# Substitutions in a minibinder against an ArsR family regulator

The target is an ArsR family transcriptional regulator from Alphaproteobacteria.

Target sequence: MSGNVFEGYSDHFDAEVRLVILKALADEPAKAMSDSLIMVVLKEFAVRRSREYLHTQLDWLERQAGAVRLRKAGTAIIAHLTERGQEHLDRDGMIVGIKQPSLPR

Starting binder sequence: SIRRHYRKAERIFIKYHGDFPRLAKELAKALKEAEEEVGDDEEKKSIIKAIIDNYYDIYKFEDERRNQ

None of these binders has been made or tested, so every structure and outcome here is computed rather than measured.

## Ile58 to Val

Does changing Ile58 to Val strengthen the binder's hold on the target?

Prediction: No, binding stays about the same. Ile58, on the binder's third helix, rests against Ala32 and Ile78 in the target's strands. Valine has the same branch at its beta carbon but is one carbon smaller, and it keeps Ala32 while losing Ile78 at little apparent cost. The starting design remains the parent, the best design so far and the basis for the next variant.

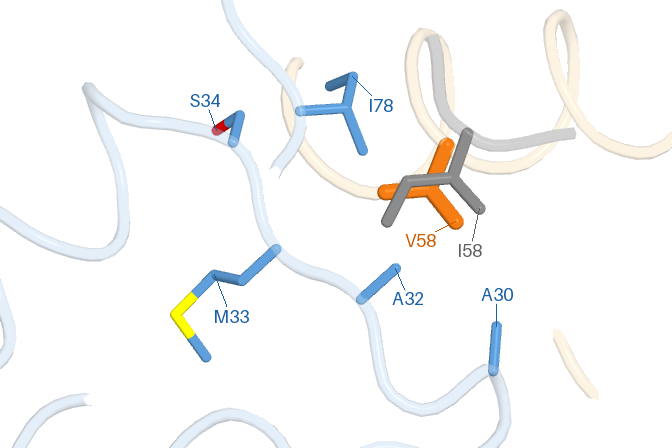
Binder Ile58 to Val, with the old side chain in gray, the new one in orange, and target residues including Ala32 and Ile78 in blue. These views use one predicted model apiece and draw its polar contacts as dashes; the description keeps to bonds found in a majority of the models.

## Phe61 to Leu

Does binding survive the substitution of binder Phe61 to Leu intact?

Prediction: Yes, and it improves greatly. Phe61, late in the third helix, lies against target Arg71, whereas leucine settles against target Ala73 and Ile78. Binder Asp57 also meets target Ala73, and binder Arg65 comes near the like charge of target Arg71. The smaller aliphatic side chain probably fits this nonpolar patch better than the ring does. This variant becomes the parent.

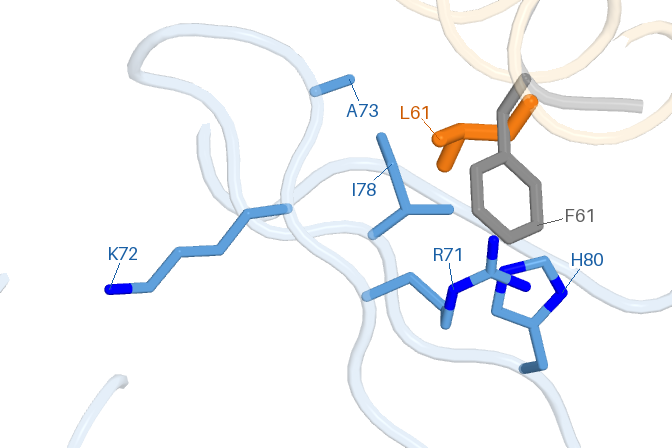
Binder Phe61 to Leu, near target Arg71, Ala73 and Ile78.

## Glu10 to Gly

Say we change Glu10 to Gly in the binder. Gain, loss, or no real change in binding?

Prediction: No real change. Glu10, on the first helix, touches target Pro29. Glycine makes no lasting contact with the target, and binder Tyr6 also loses touch with target Leu37. The glutamate therefore seems to contribute little overall. The parent is unchanged.

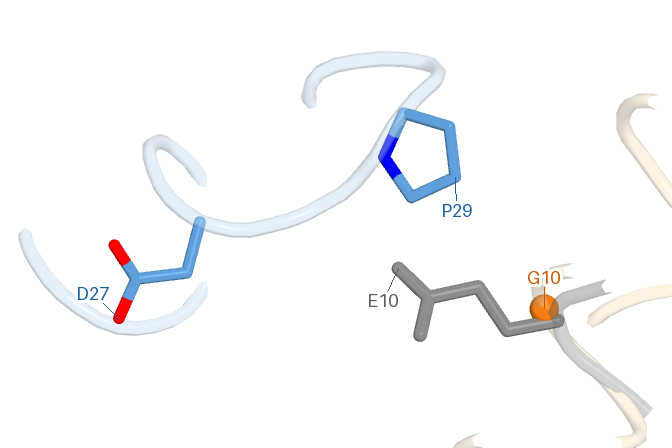
Binder Glu10 to Gly, near target Asp27 and Pro29.

## Ile58 to Leu

Does changing binder Ile58 to Leu strengthen binding?

Prediction: No, binding gets much weaker. Leucine reaches target Ala32 and Ile78 just as isoleucine does, but the surrounding contacts shift. Binder Asp57 and Leu61 both lose target Ala73, while Leu61 picks up target Arg71 and binder Asn54 gains a hydrogen bond to target Ser34. Moving the branch one carbon outward may disturb how the helix sits on the strands. The parent keeps Ile58.

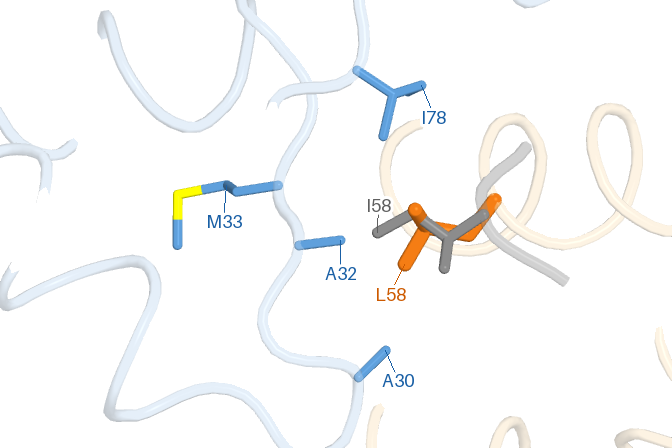
Binder Ile58 to Leu, near target Ala32 and Ile78.

## Glu10 to Arg

Does binding hold up when binder Glu10 changes to Arg?

Prediction: Yes, and it improves. Arginine keeps the contact with target Pro29 and adds a hydrogen bond to the backbone of target Asp27. Elsewhere, binder Asn54 gains target Met33 and binder Tyr6 loses target Leu37. A long, positive hydrogen bond donor plausibly suits a target loop that carries Asp27 and Glu28. Since glycine makes little difference here, the benefit seems to come from what arginine adds. Arg10 joins Leu61 in the parent.

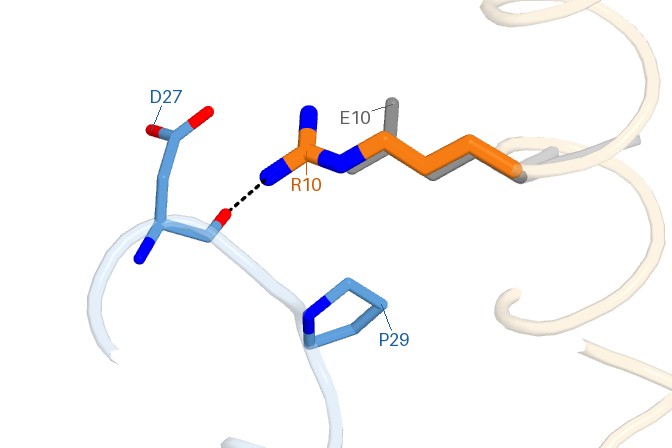
Binder Glu10 to Arg, near target Asp27 and Pro29.

## Ile58 to Met

Suppose we change binder Ile58 to Met. Gain, loss, or no real change in binding?

Prediction: A large loss. Methionine keeps target Ala32 but trades Ile78 for Met33. Binder Asn54 gains a hydrogen bond to target Ser34, and binder Arg65 moves away from target Arg71, yet these changes do not rescue the variant. Valine also gives up target Ile78, without harm, so the likelier problem is methionine's long, unbranched shape. Ile58 stays.

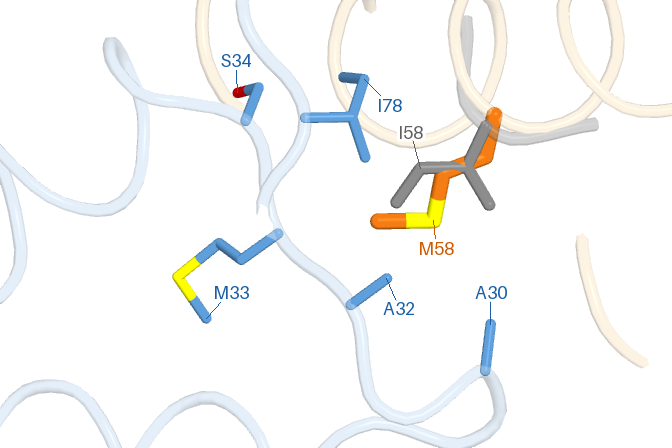
Binder Ile58 to Met, near target Ala32, Met33 and Ile78.

## Tyr55 to Asn

Does changing binder Tyr55 to Asn tighten binding?

Prediction: No, binding gets much weaker. Tyr55, in the third helix, forms a hydrogen bond with Glu28 in the target's loop. With asparagine, the binder cannot be placed reliably on the target, so its new contacts are unknown. Asparagine can donate hydrogen bonds too, but it probably lacks the reach and bulk that the tyrosine ring supplies. The parent keeps Tyr55.

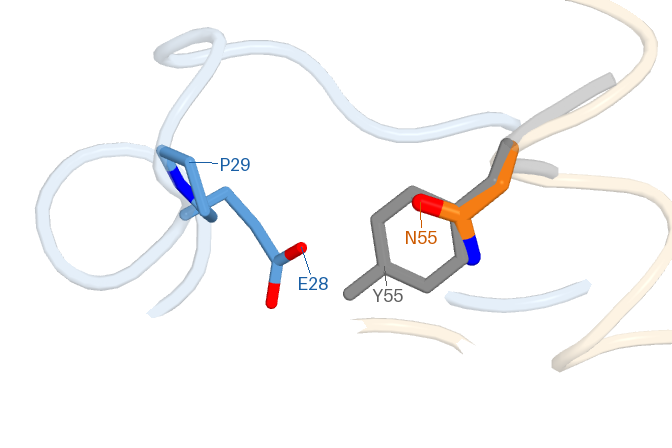
Binder Tyr55 to Asn, near target Glu28 and Pro29.

## Asn54 to Gln

Does binding survive the substitution of binder Asn54 to Gln intact?

Prediction: No, it weakens sharply. Asn54, in the middle of the third helix, nestles against target Met33, Ser34 and Leu37 and hydrogen bonds to the Ser34 backbone. Glutamine keeps all of this and adds a further hydrogen bond to Ser34. Binder Tyr6 and Ile51 gain target Leu37, while binder Ala50 loses target Ser36. The added contacts do not explain the result, though the longer side chain may nudge the helix out of position. Asn54 stays.

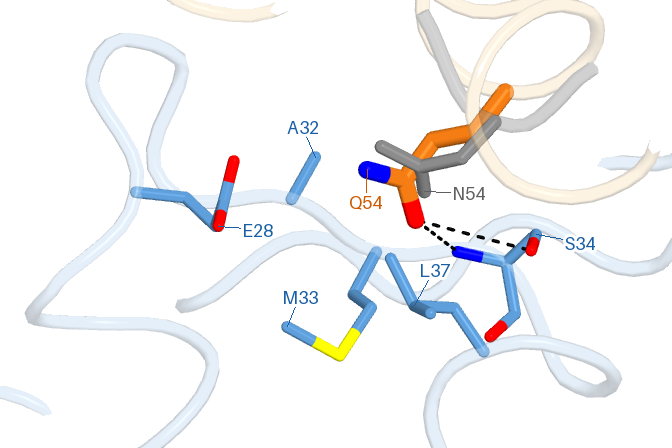
Binder Asn54 to Gln, near target Met33, Ser34 and Leu37.

## Ile58 to Leu alongside Arg10

Say we change binder Ile58 to Leu now that the parent carries Arg10. Gain, loss, or no real change in binding?

Prediction: Loss. This time leucine holds target Ala32 but loses Ile78, and binder Asn54 gives up target Met33 while gaining a hydrogen bond to target Ser34. Leucine fares poorly in both parents, which suggests that this position needs the beta branch shared by isoleucine and valine. The substitution is not kept.

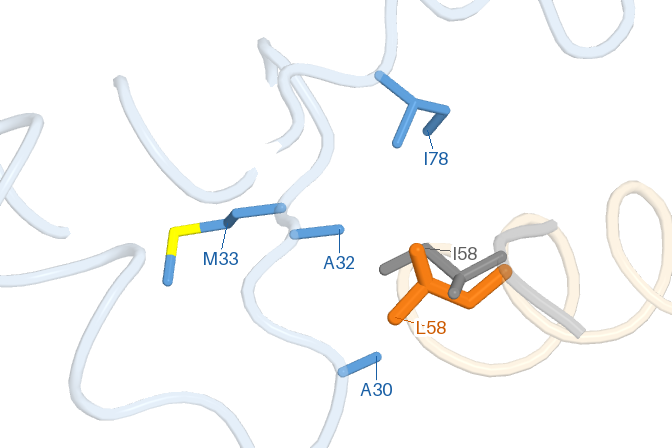
Binder Ile58 to Leu, near target Ala32, Met33 and Ile78.

## Ile47 to Gln

Does changing binder Ile47 to Gln strengthen binding?

Prediction: No, binding stays about the same. Ile47, early in the third helix, leans on Val40 in a target helix, and glutamine does likewise. Binder Tyr6 regains target Leu37, and binder Asn54 loses target Met33. Glutamine's methylene groups may offer all the nonpolar surface this spot needs. The parent keeps Ile47.

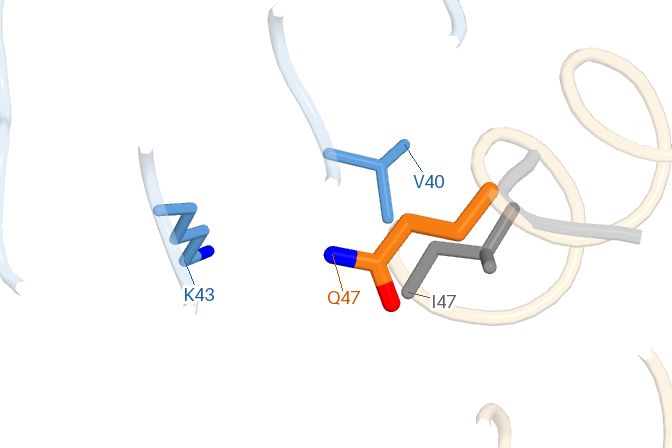
Binder Ile47 to Gln, near target Val40 and Lys43.

## Tyr59 to Gly

Does binding hold up when binder Tyr59 changes to Gly?

Prediction: Yes, and it improves. Position 59 lies on the third helix, and neither tyrosine nor glycine makes a lasting contact with the target there. The contacts do not explain the gain, and since glycine usually destabilizes helices, it should not be taken as a general rule. Gly59 joins Arg10 and Leu61 in the parent.

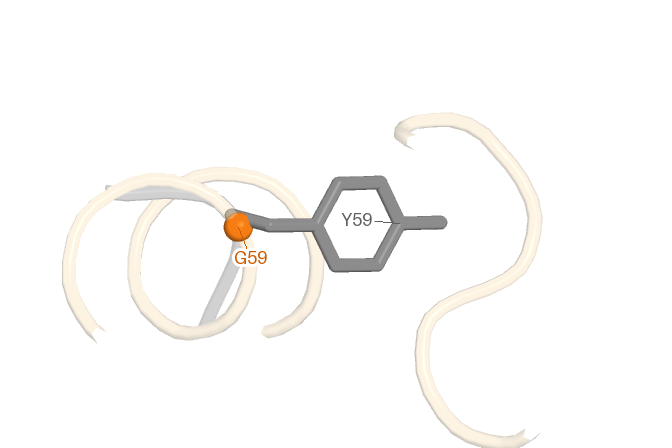
Binder Tyr59 to Gly, with no target residue close enough to be drawn.

## Asp57 to Pro

Suppose we change binder Asp57 to Pro. Gain, loss, or no real change in binding?

Prediction: Loss. Asp57 touches target Ala73, whereas proline meets target Ala76 and Ile78, and binder Asn54 gains a hydrogen bond to target Ser34. Proline lacks the backbone NH that a helix relies on, so it may distort the third helix in the stretch that faces the target's strands. Asp57 stays.

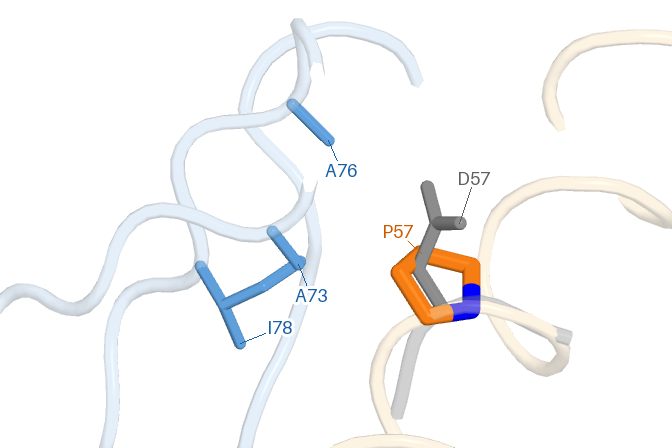
Binder Asp57 to Pro, near target Ala73, Ala76 and Ile78.

## Glu62 to Met

Does changing binder Glu62 to Met tighten binding?

Prediction: No, binding stays about the same. Glu62, toward the end of the third helix, only grazes target Ala30, and methionine finds no consistent partner on the target. A hydrophobic side chain apparently has little to bury itself against here. The parent keeps Glu62.

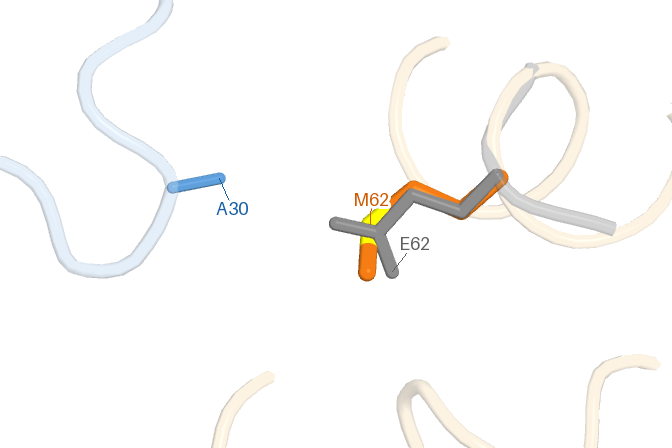
Binder Glu62 to Met, near target Ala30.

## Ala50 to Asp

Does binding survive the substitution of binder Ala50 to Asp intact?

Prediction: Yes, intact, with no real gain. Alanine and aspartate both sit against target Ser36 from this third-helix position. The small, polar serine seems to leave room for a charged neighbor without rewarding it. Ala50 stays.

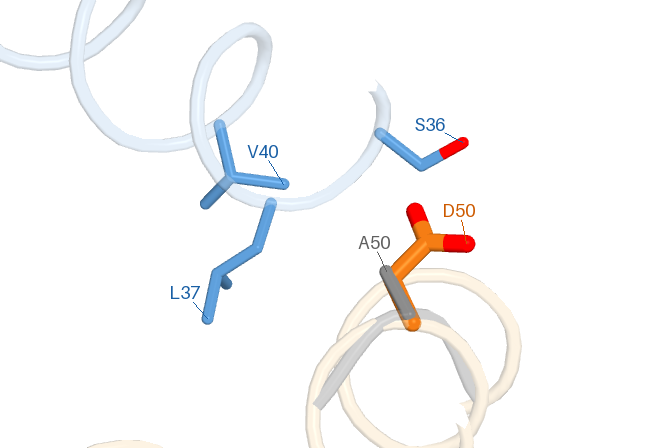
Binder Ala50 to Asp, near target Ser36, Leu37 and Val40.

## Glu43 to Lys

Say we change Glu43 to Lys in the binder. Gain, loss, or no real change in binding?

Prediction: No real change. Binder Glu43, near the start of the third helix, forms a salt bridge with target Lys43. The new lysine loses that bridge and makes no lasting target contact. The pair probably contributes little, as is common for salt bridges exposed to water. The parent keeps Glu43.

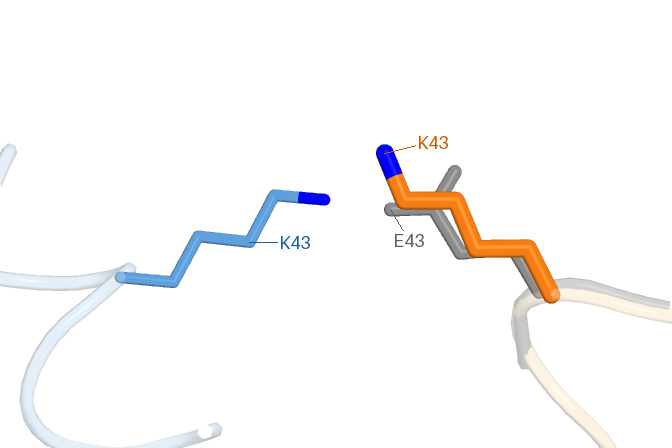
Binder Glu43 to Lys, near the target's own Lys43.

## Tyr55 to Asp

Does changing binder Tyr55 to Asp strengthen binding?

Prediction: No, binding gets much weaker. The hydrogen bond to target Glu28 disappears, and aspartate makes no stable contact in its place. Repulsion from Glu28 could play a part, but neutral asparagine also fares very badly, so the loss of tyrosine's reach and ring is the likelier shared cause. Tyr55 stays.

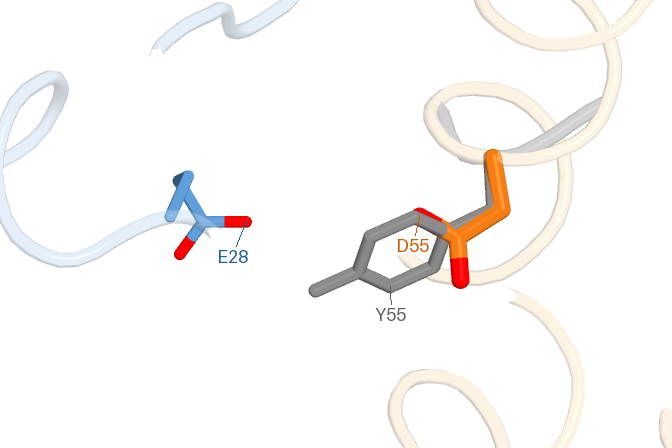
Binder Tyr55 to Asp, near target Glu28.

## Glu43 to Gln

Does binding hold up when binder Glu43 changes to Gln?

Prediction: Yes, it is essentially unchanged. The salt bridge to target Lys43 gives way to a glancing touch. Negative, positive and neutral side chains all fare alike here, which supports the view that this bridge is dispensable. The parent stays as it is.

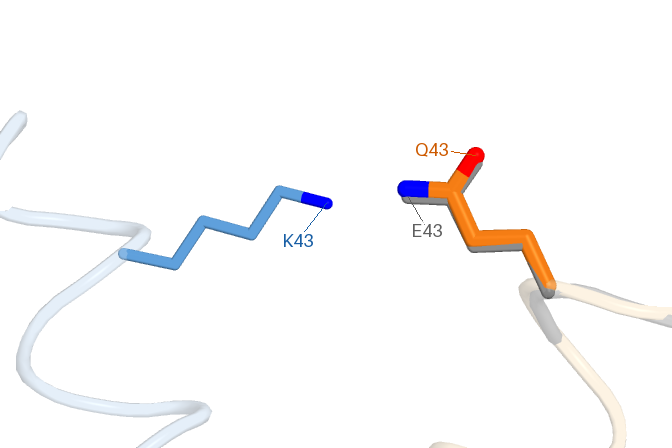
Binder Glu43 to Gln, near target Lys43.

## Asp57 to Asn

Suppose we change binder Asp57 to Asn. Gain, loss, or no real change in binding?

Prediction: No real change. Asparagine has nearly the shape of aspartate and keeps the contact with target Ala73. The charge seems unimportant, which fits the idea that proline's penalty comes from altered geometry. The parent keeps Asp57.

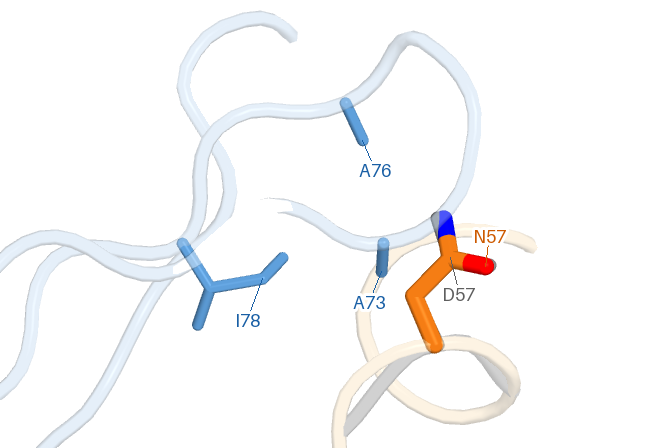
Binder Asp57 to Asn, near target Ala73, Ala76 and Ile78.

## The resulting design

The best design overall carries Glu10 to Arg, Tyr59 to Gly and Phe61 to Leu. It is predicted to bind far better than the starting design, and its interface is modelled with confidence. In this complex, binder Arg10 also forms a salt bridge with target Glu28, and binder Leu61 touches target Arg71 as well as Ala73 and Ile78.

Final binder sequence: SIRRHYRKARRIFIKYHGDFPRLAKELAKALKEAEEEVGDDEEKKSIIKAIIDNYYDIGKLEDERRNQ

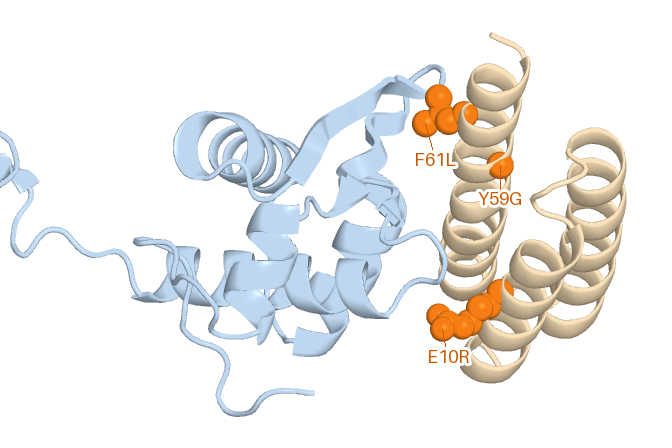
The whole final complex, with the target in pale blue, the binder in pale orange and the side chains that differ from the start as orange spheres.

## What this target wants from a binder

The predictions favor an interface built on binder positions 54, 55, 58 and 61 of the third helix. They prefer the short amide of asparagine at 54, bonded to the backbone of target Ser34, and tyrosine at 55, reaching target Glu28. Against the target's strands, they favor a beta-branched hydrophobic residue at 58, isoleucine or valine, and leucine over phenylalanine at 61.

On the first helix, they favor arginine at 10, facing the acidic loop around target Asp27 and Glu28. Binder Tyr6, Phe13 and Ile14 also meet this loop, but no variant tests them. Glycine is favored over tyrosine at binder position 59 for reasons the contacts do not reveal. Binder positions 43, 47, 50 and 62 tolerate the substitutions tried, and 57 accepts either aspartate or asparagine.

The predictions argue against glutamine at 54, short polar residues at 55, proline at 57, and leucine or methionine at 58. Several of these add a hydrogen bond to target Ser34 and still weaken predicted binding, so at the center of this interface the fit of a side chain appears to matter more than an extra contact.